Student: The target is an ankyrin repeat-containing protein from Bdellovibrionota, or possibly one domain of it: MSAGDWKDLFRAVQENNLPMVKYHVDAAVDLDYQHPEILTTPLVEAIKQGHDEIAIYLINSGASLTVRSELEGLLPLEAAKKWQRQGLKLLILENGGGKKGSSLSRWLDRLLPF

The starting binder is an antibody Fv, with each chain numbered sequentially: VH: EVQLVESGGGLVQPGKSLKLSCEASGFTIIFYEMHWVRQAPGRGLESVAYISPLRGETKYADAVKGRFTVSRDNAKNLLFLQMNILKSEDTAMYYCARLHKPKMYWGQGTMVTVSS VL: DIQMTQSPSSLPASLGDRVTINCQASQDISKYLNWYQQKPGKAPKLLIYYANKLKDGVPSRFSGSGSGRDSSFTISSLESEDIGSYYCQQIKEELVTFGPGTKLEIK

Structure prediction before any mutation:
Amino acid sequence: MSAGDWKDLFRAVQENNLPMVKYHVDAAVDLDYQHPEILTTPLVEAIKQGHDEIAIYLINSGASLTVRSELEGLLPLEAAKKWQRQGLKLLILENGGGKKGSSLSRWLDRLLPF
Amino acid sequence: EVQLVESGGGLVQPGKSLKLSCEASGFTIIFYEMHWVRQAPGRGLESVAYISPLRGETKYADAVKGRFTVSRDNAKNLLFLQMNILKSEDTAMYYCARLHKPKMYWGQGTMVTVSS
Amino acid sequence: DIQMTQSPSSLPASLGDRVTINCQASQDISKYLNWYQQKPGKAPKLLIYYANKLKDGVPSRFSGSGSGRDSSFTISSLESEDIGSYYCQQIKEELVTFGPGTKLEIK
């Protein structure tokens, strides 16, 4: 497989293969592209699959918090809510992916067991 | 606003231990790569330690392996550097830093002096 | 670990000069390179990220170029406030590493 292939990135996300995700992100694959046969972003897929480390890596690598998955009909924040990814929900809110007015700092103290 | 405030530096004798603290505000440390970077007086910048998001996997520079330990208290949003068996060559300004690629955010530093 | 080198180690220059500092990595770091300026007694200040992107508020006389293993940093017309030390930094691998620094001085 060649470096920078979006479908290879997407497979690495599905397989929870963070090293391969890093490899393809380094090759400047468009993180917000939605392939016509797949119709979702790598970030929303990572959230759906519960691959929190990959989702964090994608967010910290510049994946958009405002691109809606065509397949899921969901923004990243909505996906984090739907699949009950409390840590990702809070990270997305911290980075401006949600509504103003949430008290994130108090909730983090109570919601993050690690 | 992202802020990092280091504390715990001071004068310590060779062979002794010291623990540095870094208080983070404006962000949640468990989600980011956190780093300790040092600079000896008149010298260049040197990475010391790394701790990964979530799982907290650590890496260390060769010069400090086995002597230094990075850790964090996620509930208090604190990063620590436990420095054991200190040597005169460990004398430096120690910076706490957050990496949110591509940008690294730095604290003001805390000075550690290892001297008889 | 990725080793970083810089040249020159010391750079005397006159006001108005075009100044270039080179940085080399021991392996391919793609675009994952930053440039910092450090004044005596101060923390390092980020100038350039992703090899060639200027941080907001940094004067346009500063620029960066390159990717892979070789990168450079340029000041198009040196000003007195630009004296200090300059460091390249790779951020590709978990343990970030810095070049040894270049001390920029006015002749």

How does it sit?

Tutor: Every structure and binding effect here is computed, not measured. The heavy chain lies across a mostly helical surface. In CDR-H1, Thr28 hydrogen-bonds to target Glu94, Phe31 rests against Ile56, Gly87 and Leu91, and Tyr32 touches Leu91 and bonds to Asn95. In CDR-H2, Leu54 covers target Asp52, Glu53 and Ile56, while Arg55 pairs with Glu53. His100 of CDR-H3 meets target Asn60. Light Ser30 and Tyr32 reach target Asp26, and light Glu94 pairs with target Lys22.

Each step is compared with the reference, the best design so far.

Student: True or false: heavy P53S would boost affinity.

Tutor: False; predicted affinity falls sharply. Pro53, in CDR-H2, only grazes target Glu53 and Ile56, yet serine leaves no reliable pose. Proline restricts the backbone, so it may hold the loop in shape.

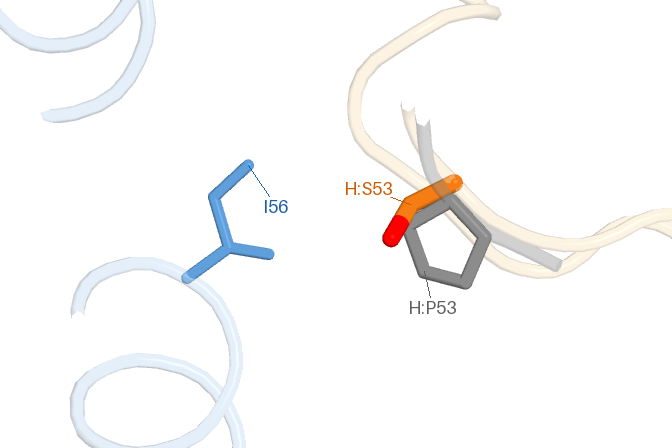
Heavy P53S beside target Ile56, with the old side chain gray, the new one orange and target residues blue. In every panel, a dashed line is a polar contact in that particular model; only those that persist from model to model count as bonds in the text.

Student: Can I order heavy E33D, H100F and K101R together without worrying about losing binding?

Tutor: Yes, binding is predicted to improve. Glu33 in CDR-H1 has no steady contact, whereas the shorter Asp33 hydrogen-bonds to target Asn60. Phe100 extends histidine's contact with Asn60 to Ile59 and Asn95. Lys101 only brushes target Tyr57 and Asn60, but Arg101 bonds to Tyr57, Ser61 and, through backbone, Asn60. Both the greasier ring and arginine's extra donors could help, though this step cannot apportion credit. All three enter the reference.

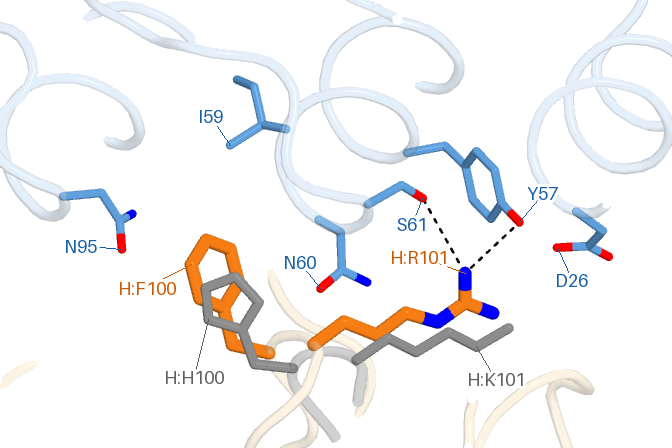
Heavy H100F and K101R with target Asp26, Tyr57, Ile59, Asn60, Ser61 and Asn95.

Student: True or false: relative to the reference, heavy P53K would favor binding.

Tutor: False; it is predicted to disfavor binding heavily. Pro53 now nestles against target Ile56, and with lysine no dependable pose emerges. A small polar residue and a long charged one both fare badly, suggesting that the proline ring itself matters.

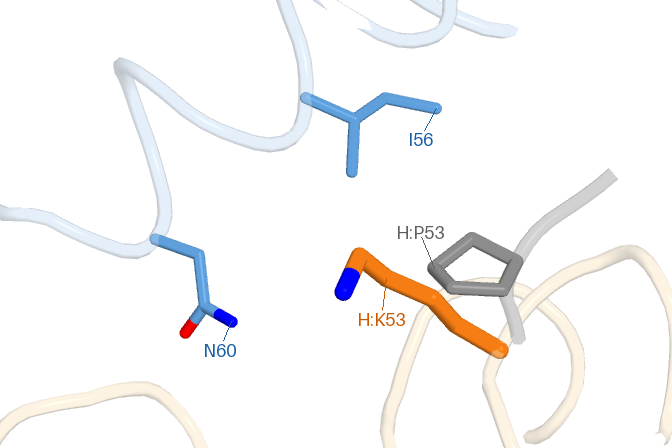
Heavy P53K near target Ile56 and Asn60.

Student: Is binding preserved, improved or reduced following light Y32E with K92Y?

Tutor: Reduced, in the prediction. Tyr32 in CDR-L1 skims target Val25 and Asp26, and Lys92 in CDR-L3 skims Asp26. Tyr92 now leans on Asp26, but Glu32 puts a negative charge beside it. Adding an acid and removing a base near an aspartate plausibly hurts, although neither mutation is isolated.

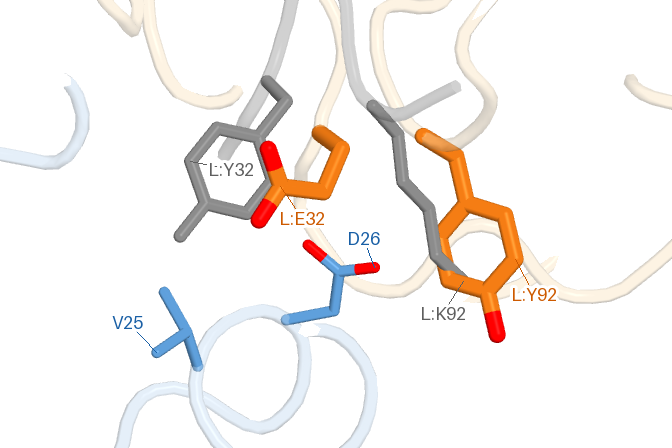
Light Y32E and K92Y with target Val25 and Asp26.

Student: I need a binder at least as good as the reference. Does heavy L54F clear that bar?

Tutor: No, it is predicted to fall far short. Leu54 fits against target Asp52, Glu53 and Ile56, while phenylalanine yields no convincing pose. The larger, rigid ring may not fit there.

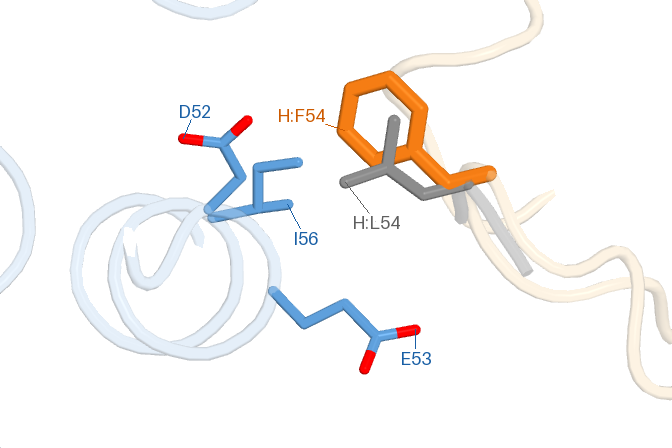
Heavy L54F with target Asp52, Glu53 and Ile56.

Student: True or false: heavy F31L with R55K would raise affinity.

Tutor: True, predicted affinity goes up. In the reference, Phe31 rests only on target Gly87, while Leu31 also reaches Leu90 and Leu91. A branched aliphatic chain may suit those leucines better. Lys55 keeps arginine's packing and salt bridge with target Glu53 and adds a backbone hydrogen bond. The pair is carried forward, with their separate shares unresolved here.

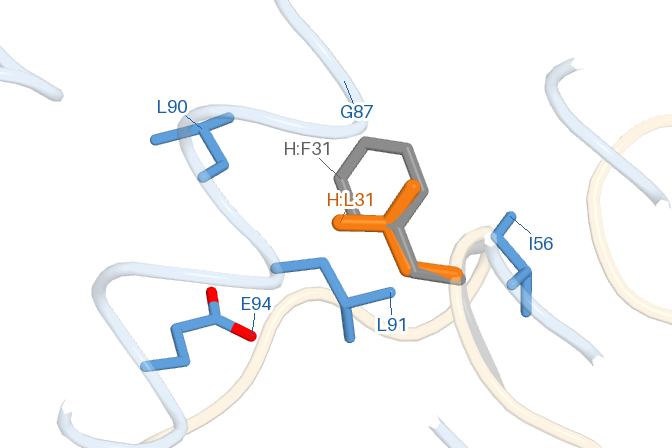
Heavy F31L with target Ile56, Gly87, Leu90, Leu91 and Glu94.

Student: Can I order heavy Y32R without risking binding?

Tutor: No, binding is expected to drop steeply. Tyr32 lies on target Leu91 and hydrogen-bonds to Glu94 and Asn95. Arginine keeps Leu91 and Asn95, forms a salt bridge with Glu94 and bonds to Asn60. However, heavy Asp33 and Arg101 lose their bonds to Asn60, and Arg101 loses Ser61 too. The new contacts seem not to make up for the missing ring and disturbed neighbors.

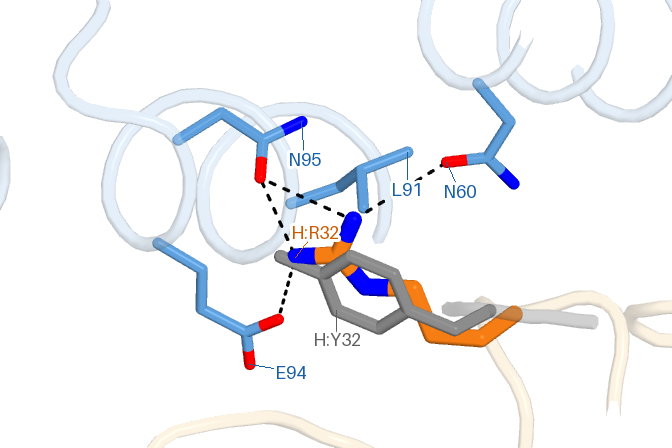
Heavy Y32R with target Asn60, Leu91, Glu94 and Asn95.

Student: True or false: heavy Y32T would favor binding over the reference.

Tutor: False; the modelled loss is large. Threonine gives up tyrosine's contacts with target Leu91, Glu94 and Asn95, and hardly reaches Asn60. The binder shifts, and although heavy Arg98 picks up Asn95, Asp33 and Arg101 again lose bonds to Asn60. Tyrosine's ring and hydroxyl probably help seat the whole interface.

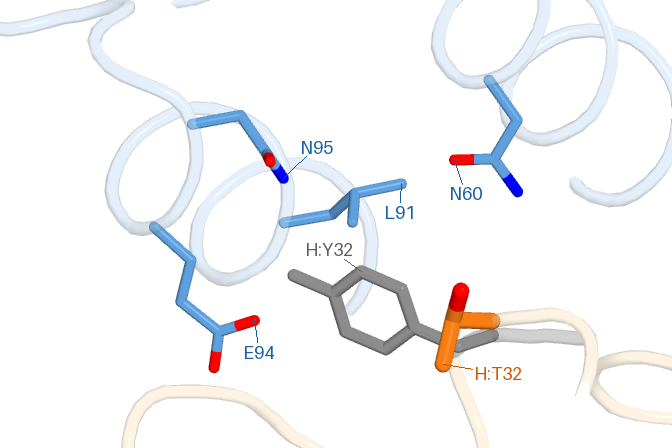
Heavy Y32T with target Asn60, Leu91, Glu94 and Asn95.

Student: Does heavy P102K preserve, improve or reduce binding?

Tutor: It greatly improves predicted binding, and becomes the reference. Pro102 in CDR-H3 has no steady contact, and lysine only brushes target Asn60 and Ser61. The larger change is next door: heavy Arg101 gives up a salt bridge to target Asp26 and a bond to Ser61, settles against Ile59, and bonds to the backbones of Ile59 and Ala63. Heavy Asp33 also lets go of Asn60. Removing proline may free the loop to sit better.

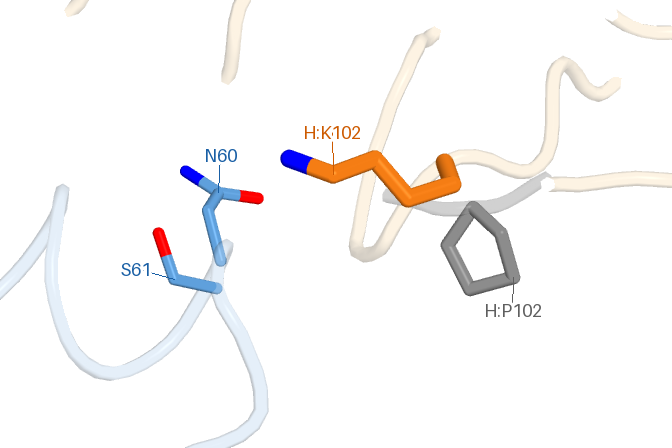
Heavy P102K near target Asn60 and Ser61.

Student: Does heavy F100H clear the bar of matching the reference?

Tutor: No, its predicted binding falls short. Phe100 lies against target Ile59, Asn60, Leu91 and Asn95. Histidine trades that packing for hydrogen bonds to the two asparagines, and heavy Arg101 loses its Ile59 packing and Asn60 backbone bond. This spot appears to prefer a nonpolar ring.

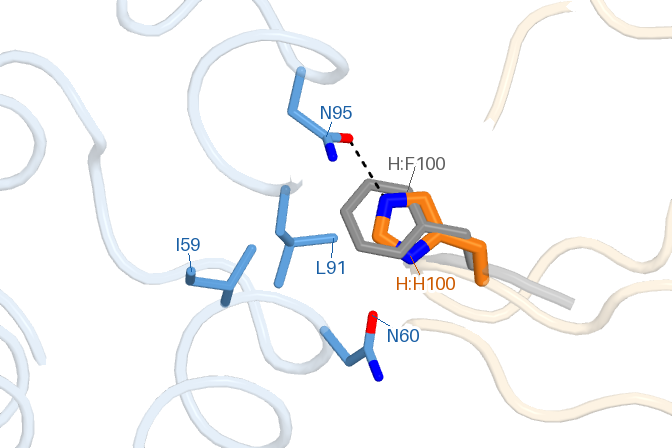
Heavy F100H with target Ile59, Asn60, Leu91 and Asn95.

Student: True or false: heavy K55R would boost affinity.

Tutor: False; predicted affinity stays about level, so Lys55 remains. Both side chains rest on target Glu53 and form a salt bridge with it. Heavy Arg101 and Lys102 gain contacts at the target's tail, around Pro113 and Phe114, with no evident benefit. This suggests that Leu31 drove the earlier paired gain.

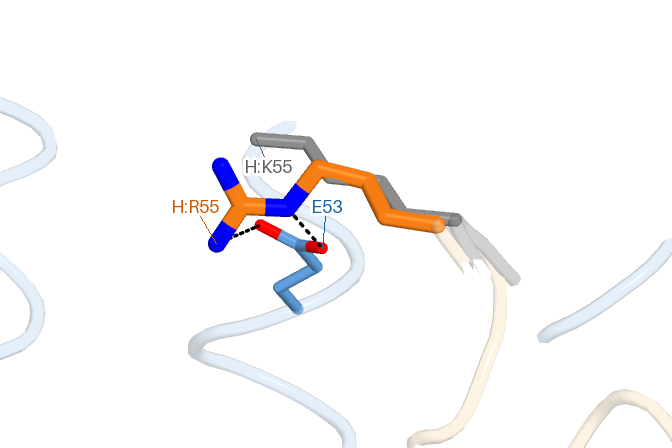
Heavy K55R with target Glu53.

Student: Can I order heavy F27Y with F100K and expect to keep binding?

Tutor: No, a large drop is predicted. Position 27 in CDR-H1 just grazes target Glu94 with either ring. Lys100 retains only Asn95 from phenylalanine's contacts, and heavy Arg101 again loses its Ile59 packing and Asn60 backbone bond. The resemblance to F100H points toward position 100, though F27Y may contribute.

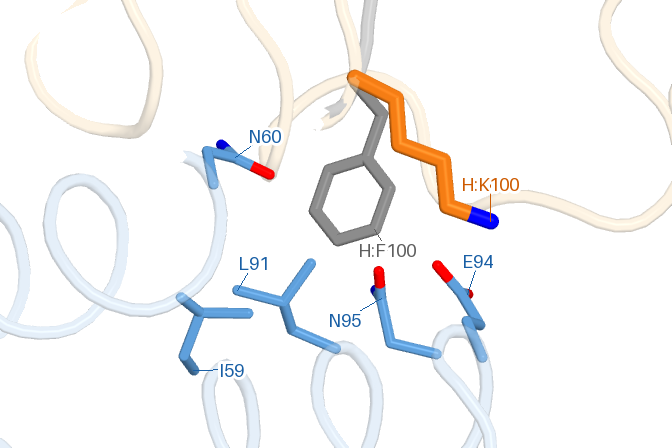
Heavy F100K with target Ile59, Asn60, Leu91, Glu94 and Asn95.

Student: True or false: heavy T28S, L31W and R101Q together would favor binding.

Tutor: False; they are predicted to disfavor it. Ser28 keeps threonine's bonds to target Glu94. Trp31 keeps Gly87 and Leu91 but exchanges Leu90 for Ile56. Gln101 holds on to Asn60 and the Ile59 backbone, while losing Ala63 and the packing against Ile59 and Gly62. Heavy Asp33 regains Asn60. Tryptophan may be too bulky, but no single mutation can be blamed.

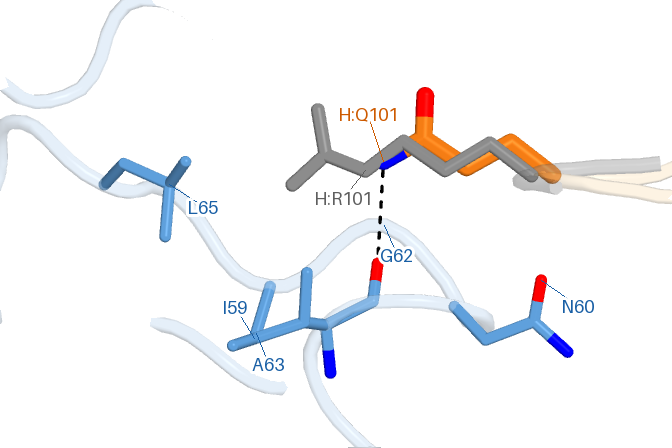
Heavy R101Q with target Ile59, Asn60, Gly62, Ala63 and Leu65.

Student: Is binding preserved, improved or reduced with light Y32N?

Tutor: Preserved, by prediction, and the reference stands. In this reference light Tyr32 touches and hydrogen-bonds to target Asp26, whereas asparagine makes no lasting contact. That interaction seems dispensable, so the earlier light-chain loss may reflect charge more than the missing ring.

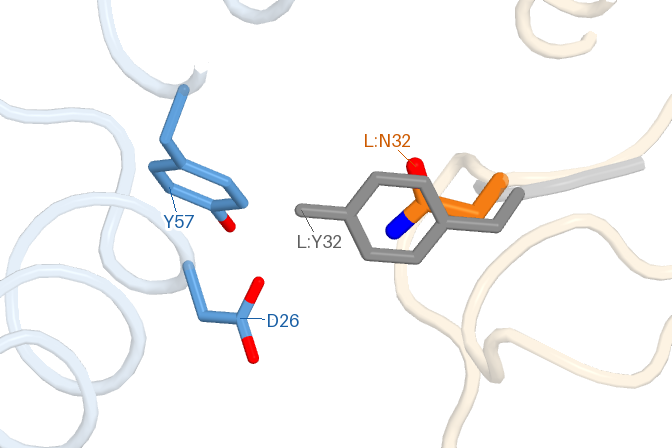
Light Y32N near target Asp26 and Tyr57.

Student: Is heavy K55R with R101H at least as good as the reference?

Tutor: Yes, it roughly matches it in predicted binding, without replacing it. Arg55 maintains the salt bridge to target Glu53. His101 keeps Asn60 and the bond to the Ile59 backbone, but sheds Ala63 and the packing on Ile59 and Gly62, apparently at little cost.

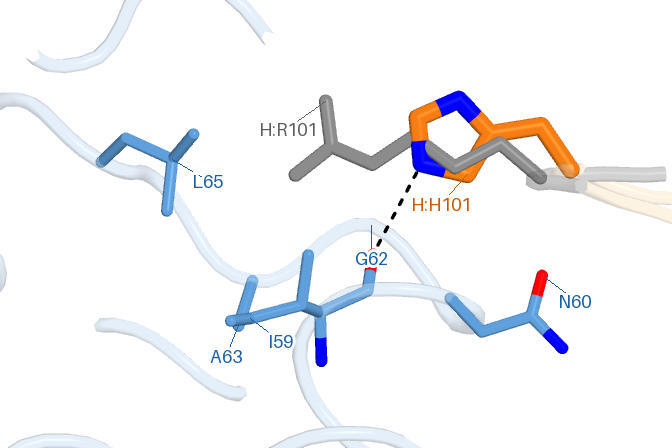
Heavy R101H, from the paired mutations, with target Ile59, Asn60, Gly62, Ala63 and Leu65.

Student: True or false: heavy R101H alone would boost affinity.

Tutor: False; computed affinity stays about level, and Arg101 remains. Histidine keeps and loses the same contacts as before, while heavy Asp33 regains target Asn60. Glutamine made those same contacts, so arginine's extra reach does not readily explain the triple mutant's decline.

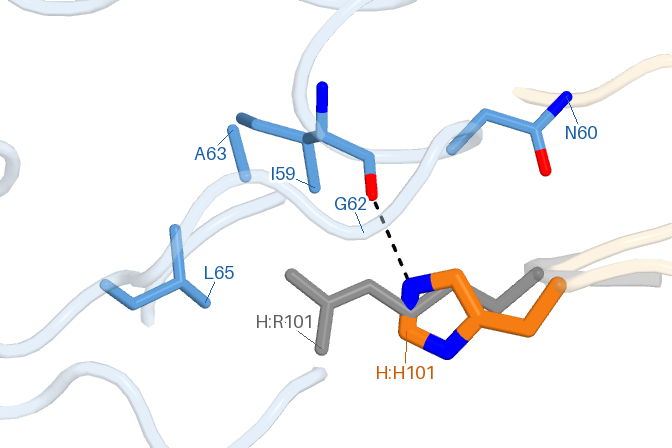
Heavy R101H alone with target Ile59, Asn60, Gly62, Ala63 and Leu65.

Student: Which design is best overall?

Tutor: The reference set by P102K, carrying heavy F31L, E33D, R55K, H100F, K101R and P102K. It is predicted to bind far better than the start, with a confidently modelled interface: VH: EVQLVESGGGLVQPGKSLKLSCEASGFTIILYDMHWVRQAPGRGLESVAYISPLKGETKYADAVKGRFTVSRDNAKNLLFLQMNILKSEDTAMYYCARLFRKKMYWGQGTMVTVSS VL: DIQMTQSPSSLPASLGDRVTINCQASQDISKYLNWYQQKPGKAPKLLIYYANKLKDGVPSRFSGSGSGRDSSFTISSLESEDIGSYYCQQIKEELVTFGPGTKLEIK

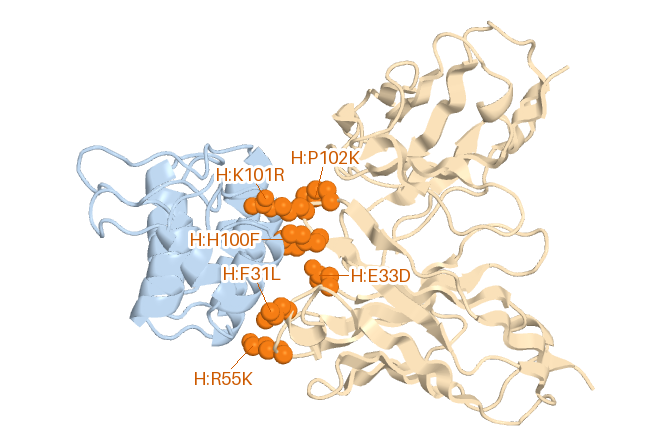
The final complex, with the target pale blue, the binder pale orange and side chains that differ from the start as orange spheres.

Student: What does this target want from a binder?

Tutor: The predictions favor nonpolar packing edged by hydrogen bonds, mostly from the heavy chain. They favor leucine at heavy 31 against target Gly87, Leu90 and Leu91, tyrosine at 32 spanning Leu91, Glu94 and Asn95, and phenylalanine at 100 over Ile59 and Leu91. Heavy Thr28 adds bonds to target Glu94.

In CDR-H2 they favor Pro53 and Leu54 on target Ile56, with either lysine or arginine at 55 for Glu53. Heavy 101 can be arginine or histidine, bonding to target Asn60 and the Ile59 backbone, and lysine is strongly preferred to proline at 102.

They argue against replacing heavy Pro53 or Tyr32, an aromatic ring at 54, polar or charged residues at 100 and, less certainly, tryptophan at 31. Light 32 is more forgiving, but an acid there, beside target Asp26, is probably best avoided.